# Designing a minibinder for a Paenibacillus DUF2642 protein

The binder covers a surface made of β-strands, their neighboring loops and a short helical stretch on a DUF2642 domain-containing protein from Paenibacillus. Hydrophobic and charged side chains lie side by side there.

Target sequence: MMGILRLLFKLPDRKRIQILEASLSLLSVRIDHLEQALAFATFPNQDTRNRLNDVIGQYMTIRLHDTIVRGTLIAVADDSLEIEDDQQRHILVPTAKIISVLYESGG

Starting binder, 76 residues: NRTFILELEKYIFLIAKNKDGTFDVYRFDKSKPYGKLPEEFDPYKDYFGEDDKRSYKAKTFKAKSKKEVIKFIANS

Structure prediction before any mutation:
């Protein structure tokens, strides 16, 4: 397969610039998306806590440093989340230990 | 919702909220030979089951607030 660099050398300067600009735009969009996901998932704050309150009752996967907690979000506090697992046990998760949260946002 | 659990790689935490607002906090170290957990150990059943005579009851400390519990878990 020809590399993108080799293809660029065969094109007029205007076309090469257009391809590079499109590539940069796509990478910029991906970076912005990752930054937003990281800000939402890695450290609960006022805005994140408000968003989590809107999804009480949804099933989610919470990644901690050394384990994963799965279950339904029951309550959101300023320093912890309460999760009910599939055995109906209540799990208390400190927000300071949360790396990321995954839940179905669009149903 | 008076009892909570959190299982981490090294520790299992069991937290019981008392009526006076204090919390009894139990931390089990999975690496200790005398405290090795059975493969299907369930701290919820084994500590709060029907038989209060179980030898597993071990209170690590009593916390005066939820913030103390969260800080203890976070520093573990």
């Amino acid at each position: 397969m020809m590399g993108i660099l080799r293809l660029l050398f065969k094109l007029p300067d205007r076309k090469r610039i257009q391809i590079l600009e499109a590539s940069l735009s796509l990478l910029s969009v991906r970076i912005d998306h990752l930054e937003q996901a990281l800000a939402f998932a890695t450290f609960p704050n006022q805005d994140t806590r408000n968003r989590l309150n809107d999804v009480i009752g949804q099933y989610m996967t919470i990644r901690l440093h050394d384990t994963i907690v799965r279950g339904t979000l029951i309550a959101v506090a300023d320093d912890s989340l309460e999760i009910e697992d599939d055995q109906q046990r209540h799990i208390l998760v400190p927000t300071a230990k949360i790396i990321s949260v995954l839940y179905e946002s669009g149903g | 919702n008076r009892t909570f659990i959190l299982e981490l790689e090294k520790y299992i935490f069991l937290i019981a909220k008392n009526k006076d607002g204090t919390f009894d906090v139990y931390r089990f170290d999975k690496s200790k030979p005398y405290g090795k957990l059975p493969e299907e150990f369930d701290p919820y059943k084994d500590y709060f089951g029907e038989d209060d005579k179980r030898s597993y009851k071990a209170k690590t400390f009593k916390a005066k607030s939820k913030k103390e519990v969260i800080k203890f878990i976070a520093n573990s």

At the outset, the binder's first strand pairs with the target's backbone at His90 and Leu92, and its helix rests against the target's Leu92 and Pro94. Each step edits the baseline, meaning the best design so far. All structures here are computer models, and the effects on binding are predicted from them rather than measured.

## The binder's loops, helix and first strand

Step 1. What happens to predicted affinity with phenylalanine in place of the binder's Tyr44?

Prediction: Affinity holds steady, and the baseline stays. Neither ring keeps a steady contact with the target from this loop position, so removing the hydroxyl appears to matter little.

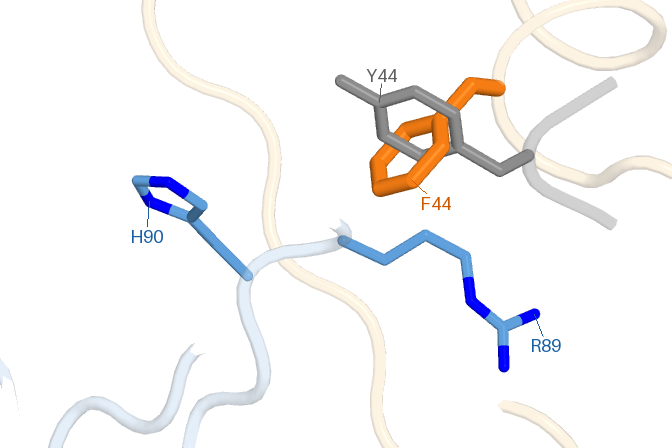
Phenylalanine (orange) in place of the binder's Tyr44 (gray), with target residues Arg89 and His90 in blue. The close-ups each come from a single predicted structure, whose polar contacts are dashed; some don't hold up in repeat predictions, and the text doesn't count them.

Step 2. Claim: the variant with glutamate in place of Ile73 and the baseline are expected to bind about equally. True or false?

Prediction: False; the variant binds worse and is dropped. From the binder's helix, Ile73 rests against the target's Pro94 and Lys97. Glutamate might seem a good partner for lysine, but it puts a charge beside a nonpolar proline ring. That explanation is an inference, since the variant cannot be placed reliably on the target.

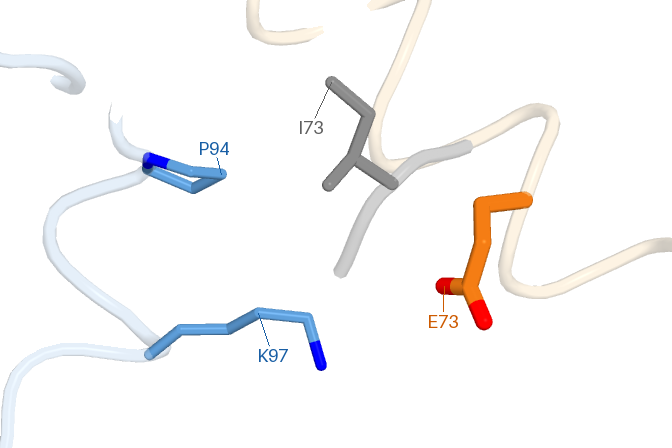
Glutamate in place of Ile73, overlaid on the baseline pose beside target Pro94 and Lys97.

Step 3. Would serine in place of Phe4, alanine in place of Glu7 and valine in place of Leu8 make the binder better?

Prediction: Probably not; it looks worse, so the baseline stands. On the binder's first strand, Phe4 lies against the target's Glu82, His90 and Leu92, while Glu7 only grazes target Thr67. Leu8, in the following loop, meets target Lys97. Smaller side chains plausibly give up packing, but the new pose is uncertain and no single edit can be blamed.

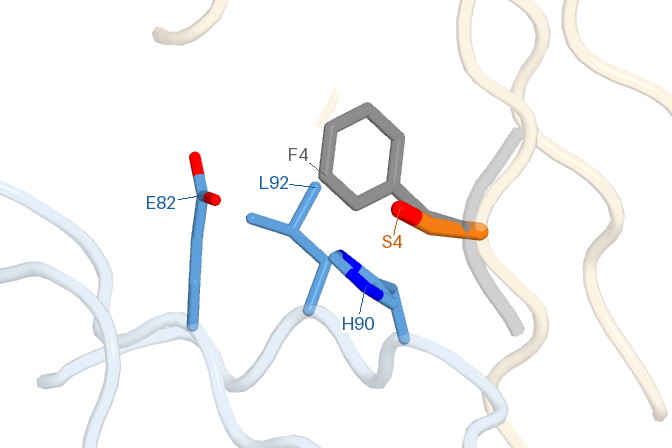
Serine in place of Phe4, overlaid on the baseline pose with target Glu82, His90 and Leu92.

Step 4. Does proline in place of the binder's Lys36 leave predicted binding intact?

Prediction: Yes, essentially untouched, and the baseline remains. Proline restricts the backbone, but this loop position has no lasting contact with the target before or after.

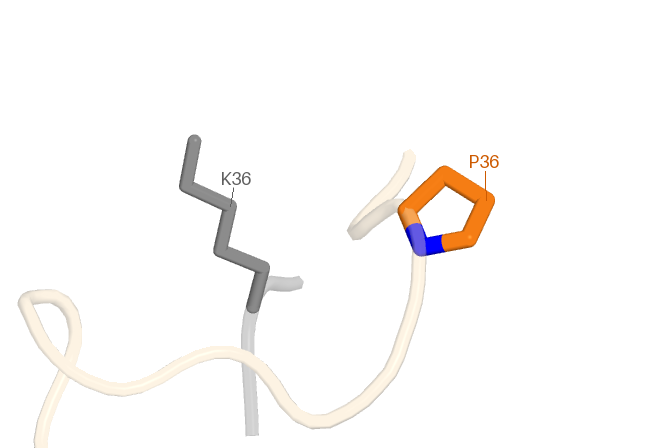
Proline in place of Lys36, with the old binder overlaid on the new pose and no target residue near enough to draw.

Step 5. A colleague expects poorer binding with phenylalanine in place of Ile5, histidine in place of Glu9 and tryptophan in place of Ile73. Do you agree?

Prediction: Binding is indeed poorer, and the edits are discarded. The binder's Ile5 makes the backbone hydrogen bonds to target His90 and Leu92 and leans on target Ile91. Its loop residue Glu9 has a backbone hydrogen bond to target Asp66, despite their like charges. Rings here and at position 73 may crowd the interface, though no dependable pose shows it.

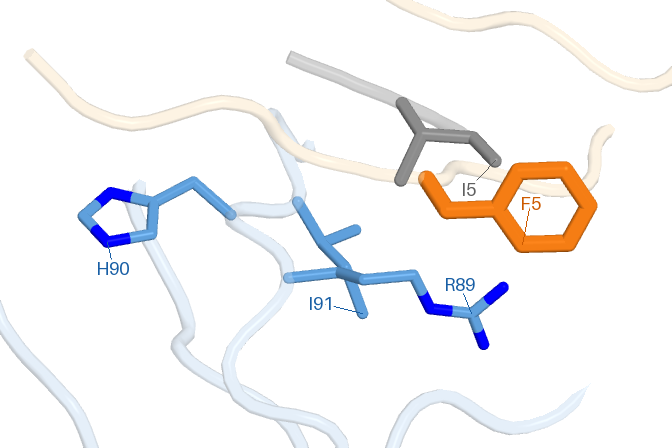
Phenylalanine in place of Ile5, overlaid on the baseline pose with target Arg89, His90 and Ile91.

## Around the target's Pro94 and Lys97

Step 6. Do tyrosine in place of Leu8 and arginine in place of Val69 cost us any predicted binding?

Prediction: Yes, binding weakens, so we keep the baseline. The binder's Leu8 sits against target Lys97, and its helix residue Val69 just brushes target Leu92. Either the larger ring or a charge near that leucine could be responsible; the variant's placement is unresolved.

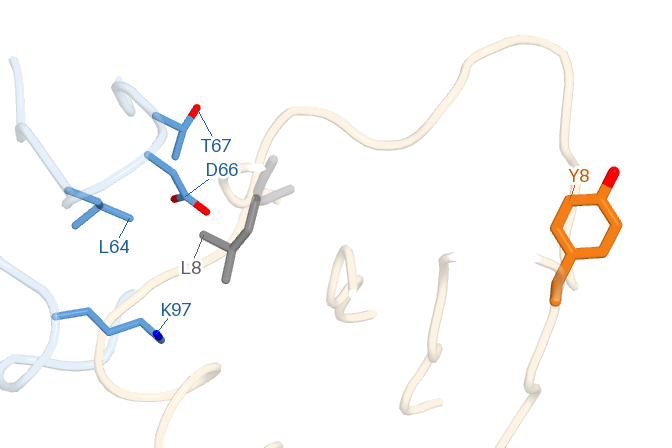
Tyrosine in place of Leu8, overlaid on the baseline pose with target Leu64, Asp66, Thr67 and Lys97.

Step 7. What happens to predicted affinity with phenylalanine in place of Leu8?

Prediction: Affinity falls, and leucine stays. This time the loss belongs to position 8 alone. No reliable pose emerges, but a flat, rigid ring may fit beside the target's Lys97 less well than branched leucine does.

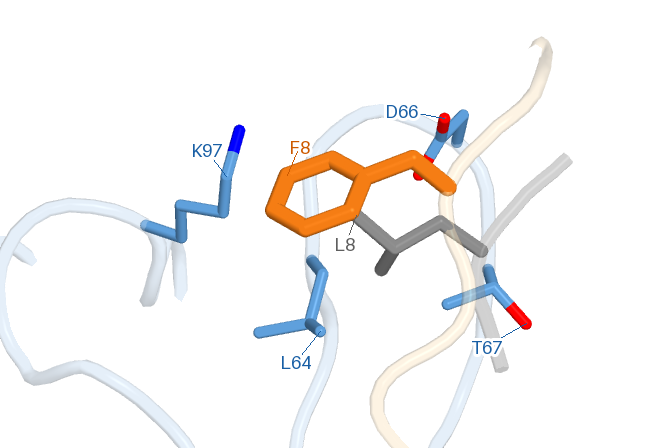
Phenylalanine in place of Leu8, overlaid on the baseline pose with target Leu64, Asp66, Thr67 and Lys97.

Step 8. Claim: with phenylalanine in place of Leu6, glutamine in place of Glu9 and arginine in place of Ala74, predicted binding about equals the baseline's. True or false?

Prediction: False; the variant binds worse and is set aside. The binder's strand residue Leu6 contacts target Pro94, and its helix residue Ala74 skims target Lys97. Glutamine should ease repulsion from target Asp66, but arginine may repel the lysine and phenylalanine adds bulk. These effects cannot be separated, and the new pose is unclear.

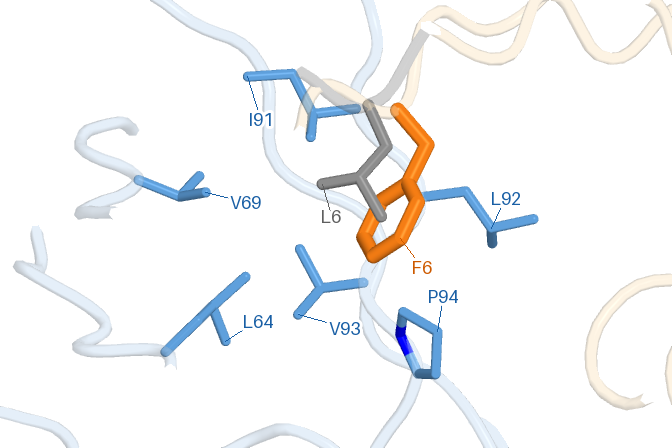
Phenylalanine in place of Leu6, overlaid on the baseline pose with target residues including Leu64, Val93 and Pro94.

Step 9. Would valine in place of Ile70 make the binder better?

Prediction: Probably, yes, and this becomes the baseline. One carbon smaller, valine meets the same target residues from the helix: Asp79, Ser80, Leu92 and Pro94. Elsewhere, the binder's Lys66 loses its hydrogen bond to target Ser80, and its Ile5 and Ile73 stop packing against target Ile91 and Lys97, respectively. The helix may settle more comfortably, but the contacts do not explain the gain.

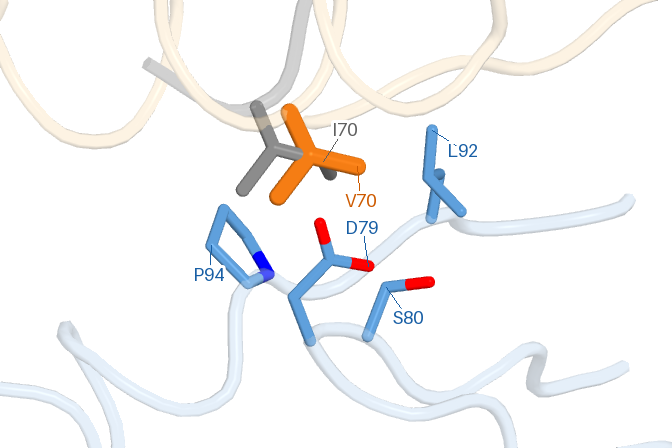
Valine in place of Ile70, with target Asp79, Ser80, Leu92 and Pro94.

## Along the target's strands

Step 10. Do threonine in place of Arg2, tryptophan in place of Ile5 and isoleucine in place of Lys66 leave predicted binding intact?

Prediction: No, they impair it severely and are dropped. In the baseline, the binder's loop residue Arg2 and helix residue Lys66 both form salt bridges with target Glu82. The edits remove those charges and put a very large ring where the strands pair. Either could hurt, and the variant has no trustworthy pose.

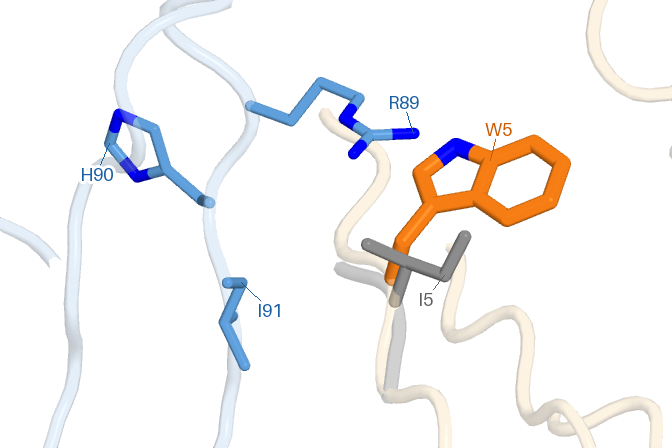
Tryptophan in place of Ile5, overlaid on the baseline pose with target Arg89, His90 and Ile91.

Step 11. A colleague expects poorer binding with valine in place of Glu7 and glutamine in place of Pro43. What is your opinion?

Prediction: The variant binds far more strongly and becomes the baseline. Val7, like the glutamate, only grazes target Thr67. Where Pro43 has no steady contact, Gln43 makes a backbone hydrogen bond to target Arg89. That arginine also gains a salt bridge with the binder's Asp46, plus a hydrogen bond and packing with its Tyr47. Removing proline may free the loop to gather around the arginine, although neither edit is tested alone.

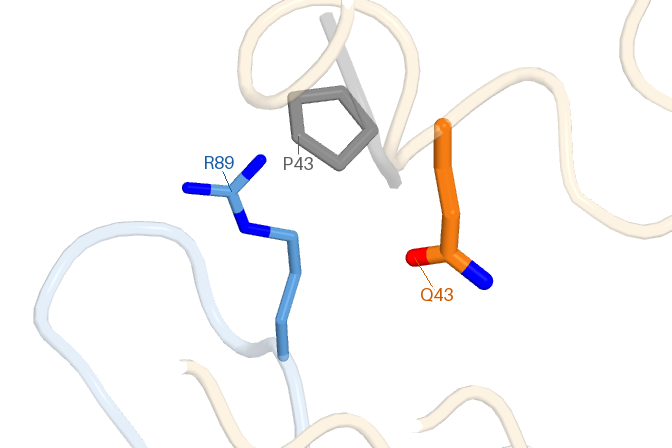
Glutamine in place of Pro43 beside target Arg89, with the old binder overlaid on the new pose.

Step 12. Do methionine in place of Arg2 and phenylalanine in place of both Leu6 and Val7 cost us any predicted binding?

Prediction: Yes, some binding is lost, and the baseline holds. Arg2 has no steady contact in this baseline, and methionine scarcely reaches target His90. The rings turn light touches into packing, Phe6 against the target's Leu64, Leu92, Val93, Pro94 and Lys97, and Phe7 against its Thr67, Val69 and Ile91. These fuller contacts leave the loss unexplained.

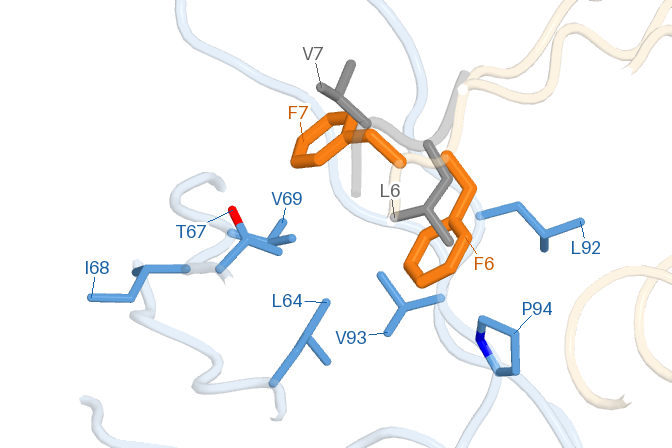
Phenylalanines in place of Leu6 and Val7, with target residues including Leu64, Thr67, Val69 and Pro94.

Step 13. What happens to predicted affinity with leucine in place of Phe4, isoleucine in place of Val70 and tyrosine in place of Ser76?

Prediction: Affinity falls sharply, so none is kept. Leu4 still meets target His90 and Leu92 but loses target Glu82, while the binder's last residue only brushes target Lys97 either way. Ile70 adds contact with target Leu92 yet reverses the favorable edit of step 9. That reversal and the missing ring may both contribute.

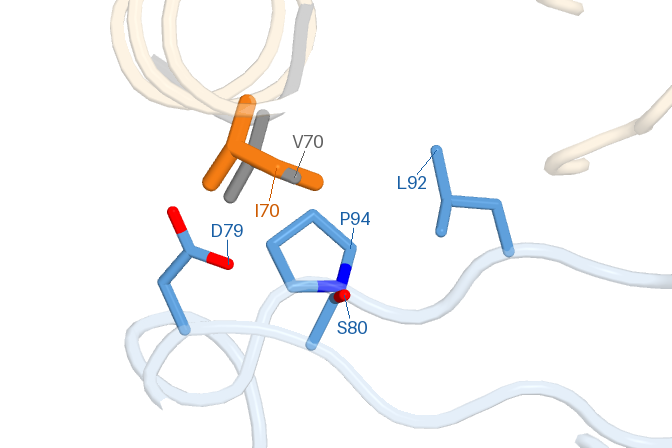
Isoleucine in place of Val70, with target Asp79, Ser80, Leu92 and Pro94.

## The target's charged side chains

Step 14. Claim: with phenylalanine in place of Tyr44 and tyrosine in place of Phe72, predicted binding about equals the baseline's. True or false?

Prediction: True, and the baseline is unchanged. The binder's Tyr44 now lies against target Arg89, and phenylalanine does likewise, suggesting that the ring suffices. Helix position 72 has no steady target contact with either side chain.

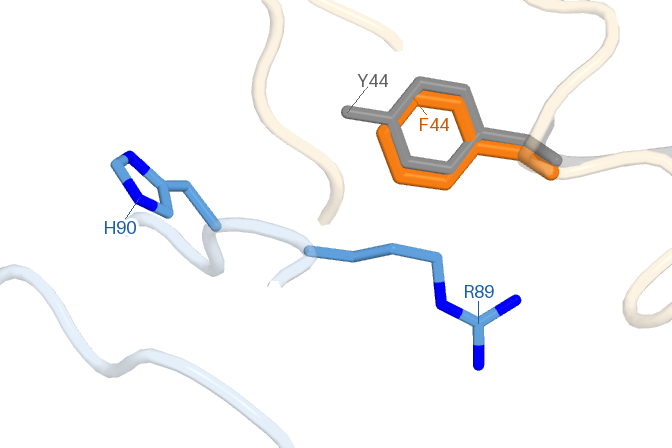
Phenylalanine in place of Tyr44, with target Arg89 and His90.

Step 15. Would phenylalanine in place of Tyr47 and isoleucine in place of Lys66 make the binder better?

Prediction: Probably not; it looks far worse and is discarded. Phe47 still rests against target Arg89 but loses the hydrogen bond. Ile66 trades the salt bridge with target Glu82 for nonpolar contact with target Leu92. Both polar links vanish together, so this step cannot tell their effects apart.

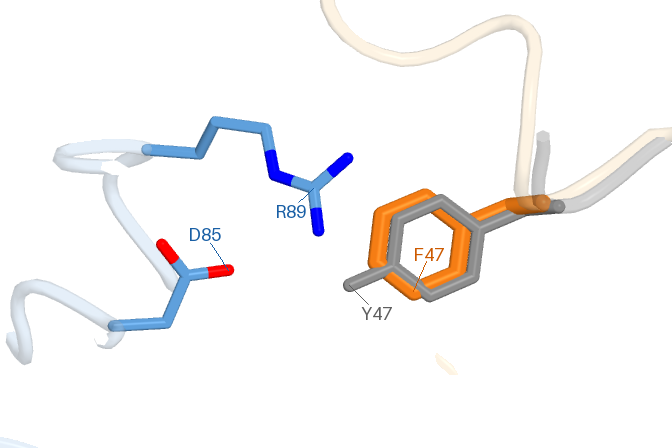
Phenylalanine in place of Tyr47, with target Asp85 and Arg89.

Step 16. Do glutamine in place of Thr3, lysine in place of Glu39 and valine in place of Tyr47 leave predicted binding intact?

Prediction: Yes, and they improve it, giving a new baseline. Strand position 3 still only skims target His90, loop position 39 still lacks a steady contact, and Val47 gives up the hydrogen bond and most packing with target Arg89. The contacts do not account for the gain. That hydrogen bond seems dispensable, however, which makes the loss of Lys66 the likelier cause in step 15.

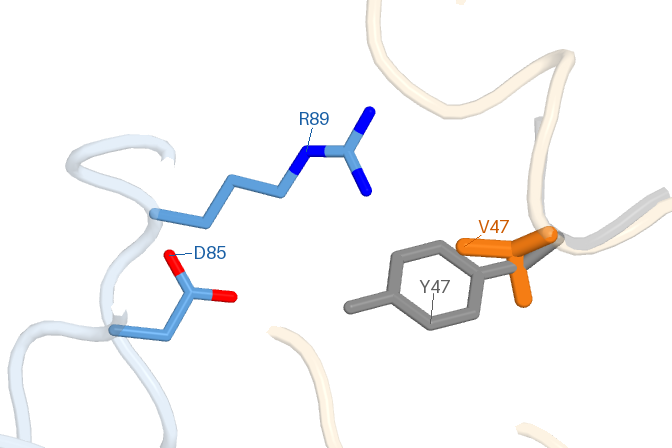
Valine in place of Tyr47, with target Asp85 and Arg89.

Step 17. A colleague expects poorer binding with tyrosine in place of Leu8 and phenylalanine in place of Ala74. Would you agree?

Prediction: Binding is much poorer, and the baseline stays. Tyr8 reaches the target's Leu64 and His65 as well as its Lys97. Phe74 presses on target Ala96 and Lys97, which alanine only grazes, and makes a backbone hydrogen bond to the lysine. Meanwhile, the binder's Val70 loses contact with target Ser80. The rings may disturb the overall fit, consistent with the earlier aromatic edits at position 8.

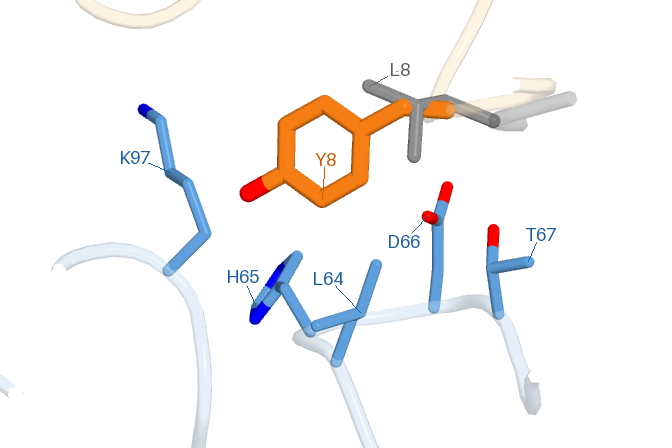
Tyrosine in place of Leu8, with target Leu64, His65, Asp66, Thr67 and Lys97.

## The whole interface

The best design comes from step 16 and carries Val70 from step 9, Val7 and Gln43 from step 11, and its own Gln3, Lys39 and Val47. It is predicted to bind far better than the start, with a confidently modelled interface.

Final binder: NRQFILVLEKYIFLIAKNKDGTFDVYRFDKSKPYGKLPKEFDQYKDVFGEDDKRSYKAKTFKAKSKKEVVKFIANS

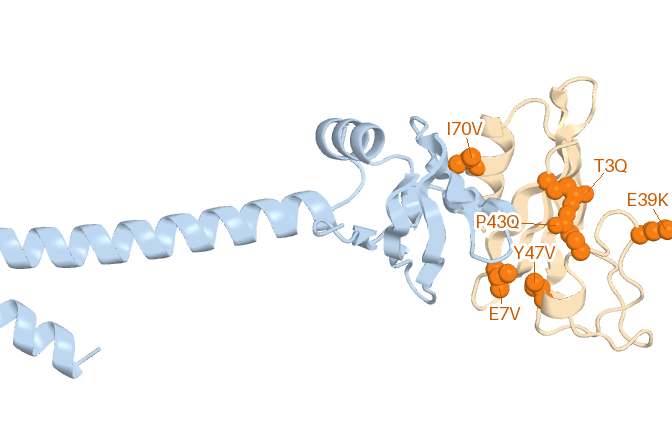
The final complex, with the target pale blue, the binder pale orange and side chains that differ from the start as orange spheres.

The predictions favor a binder whose strand pairs through Ile5 with the target's His90 and Leu92, with an aromatic Phe4 lying across those residues and an aliphatic Leu8 against target Lys97. On the helix they favor modest hydrophobic side chains over target Pro94: valine rather than isoleucine at 70, and isoleucine rather than glutamate at 73.

Around this core, they favor positive Arg2 and Lys66 facing target Glu82, and a loop that meets target Arg89 with a backbone hydrogen bond at Gln43, a ring at 44 and an acid at 46. These preferences, like that for Phe4, rest on modelled contacts and combined edits, so they are less certain.

They argue against an aromatic ring at binder position 8 and a negative charge at 73 and, more tentatively, against proline at 43, losing the charge at 66, or added bulk at 5 to 7 and 74. On this surface, a larger side chain can touch more of the target while the design's predicted binding gets worse.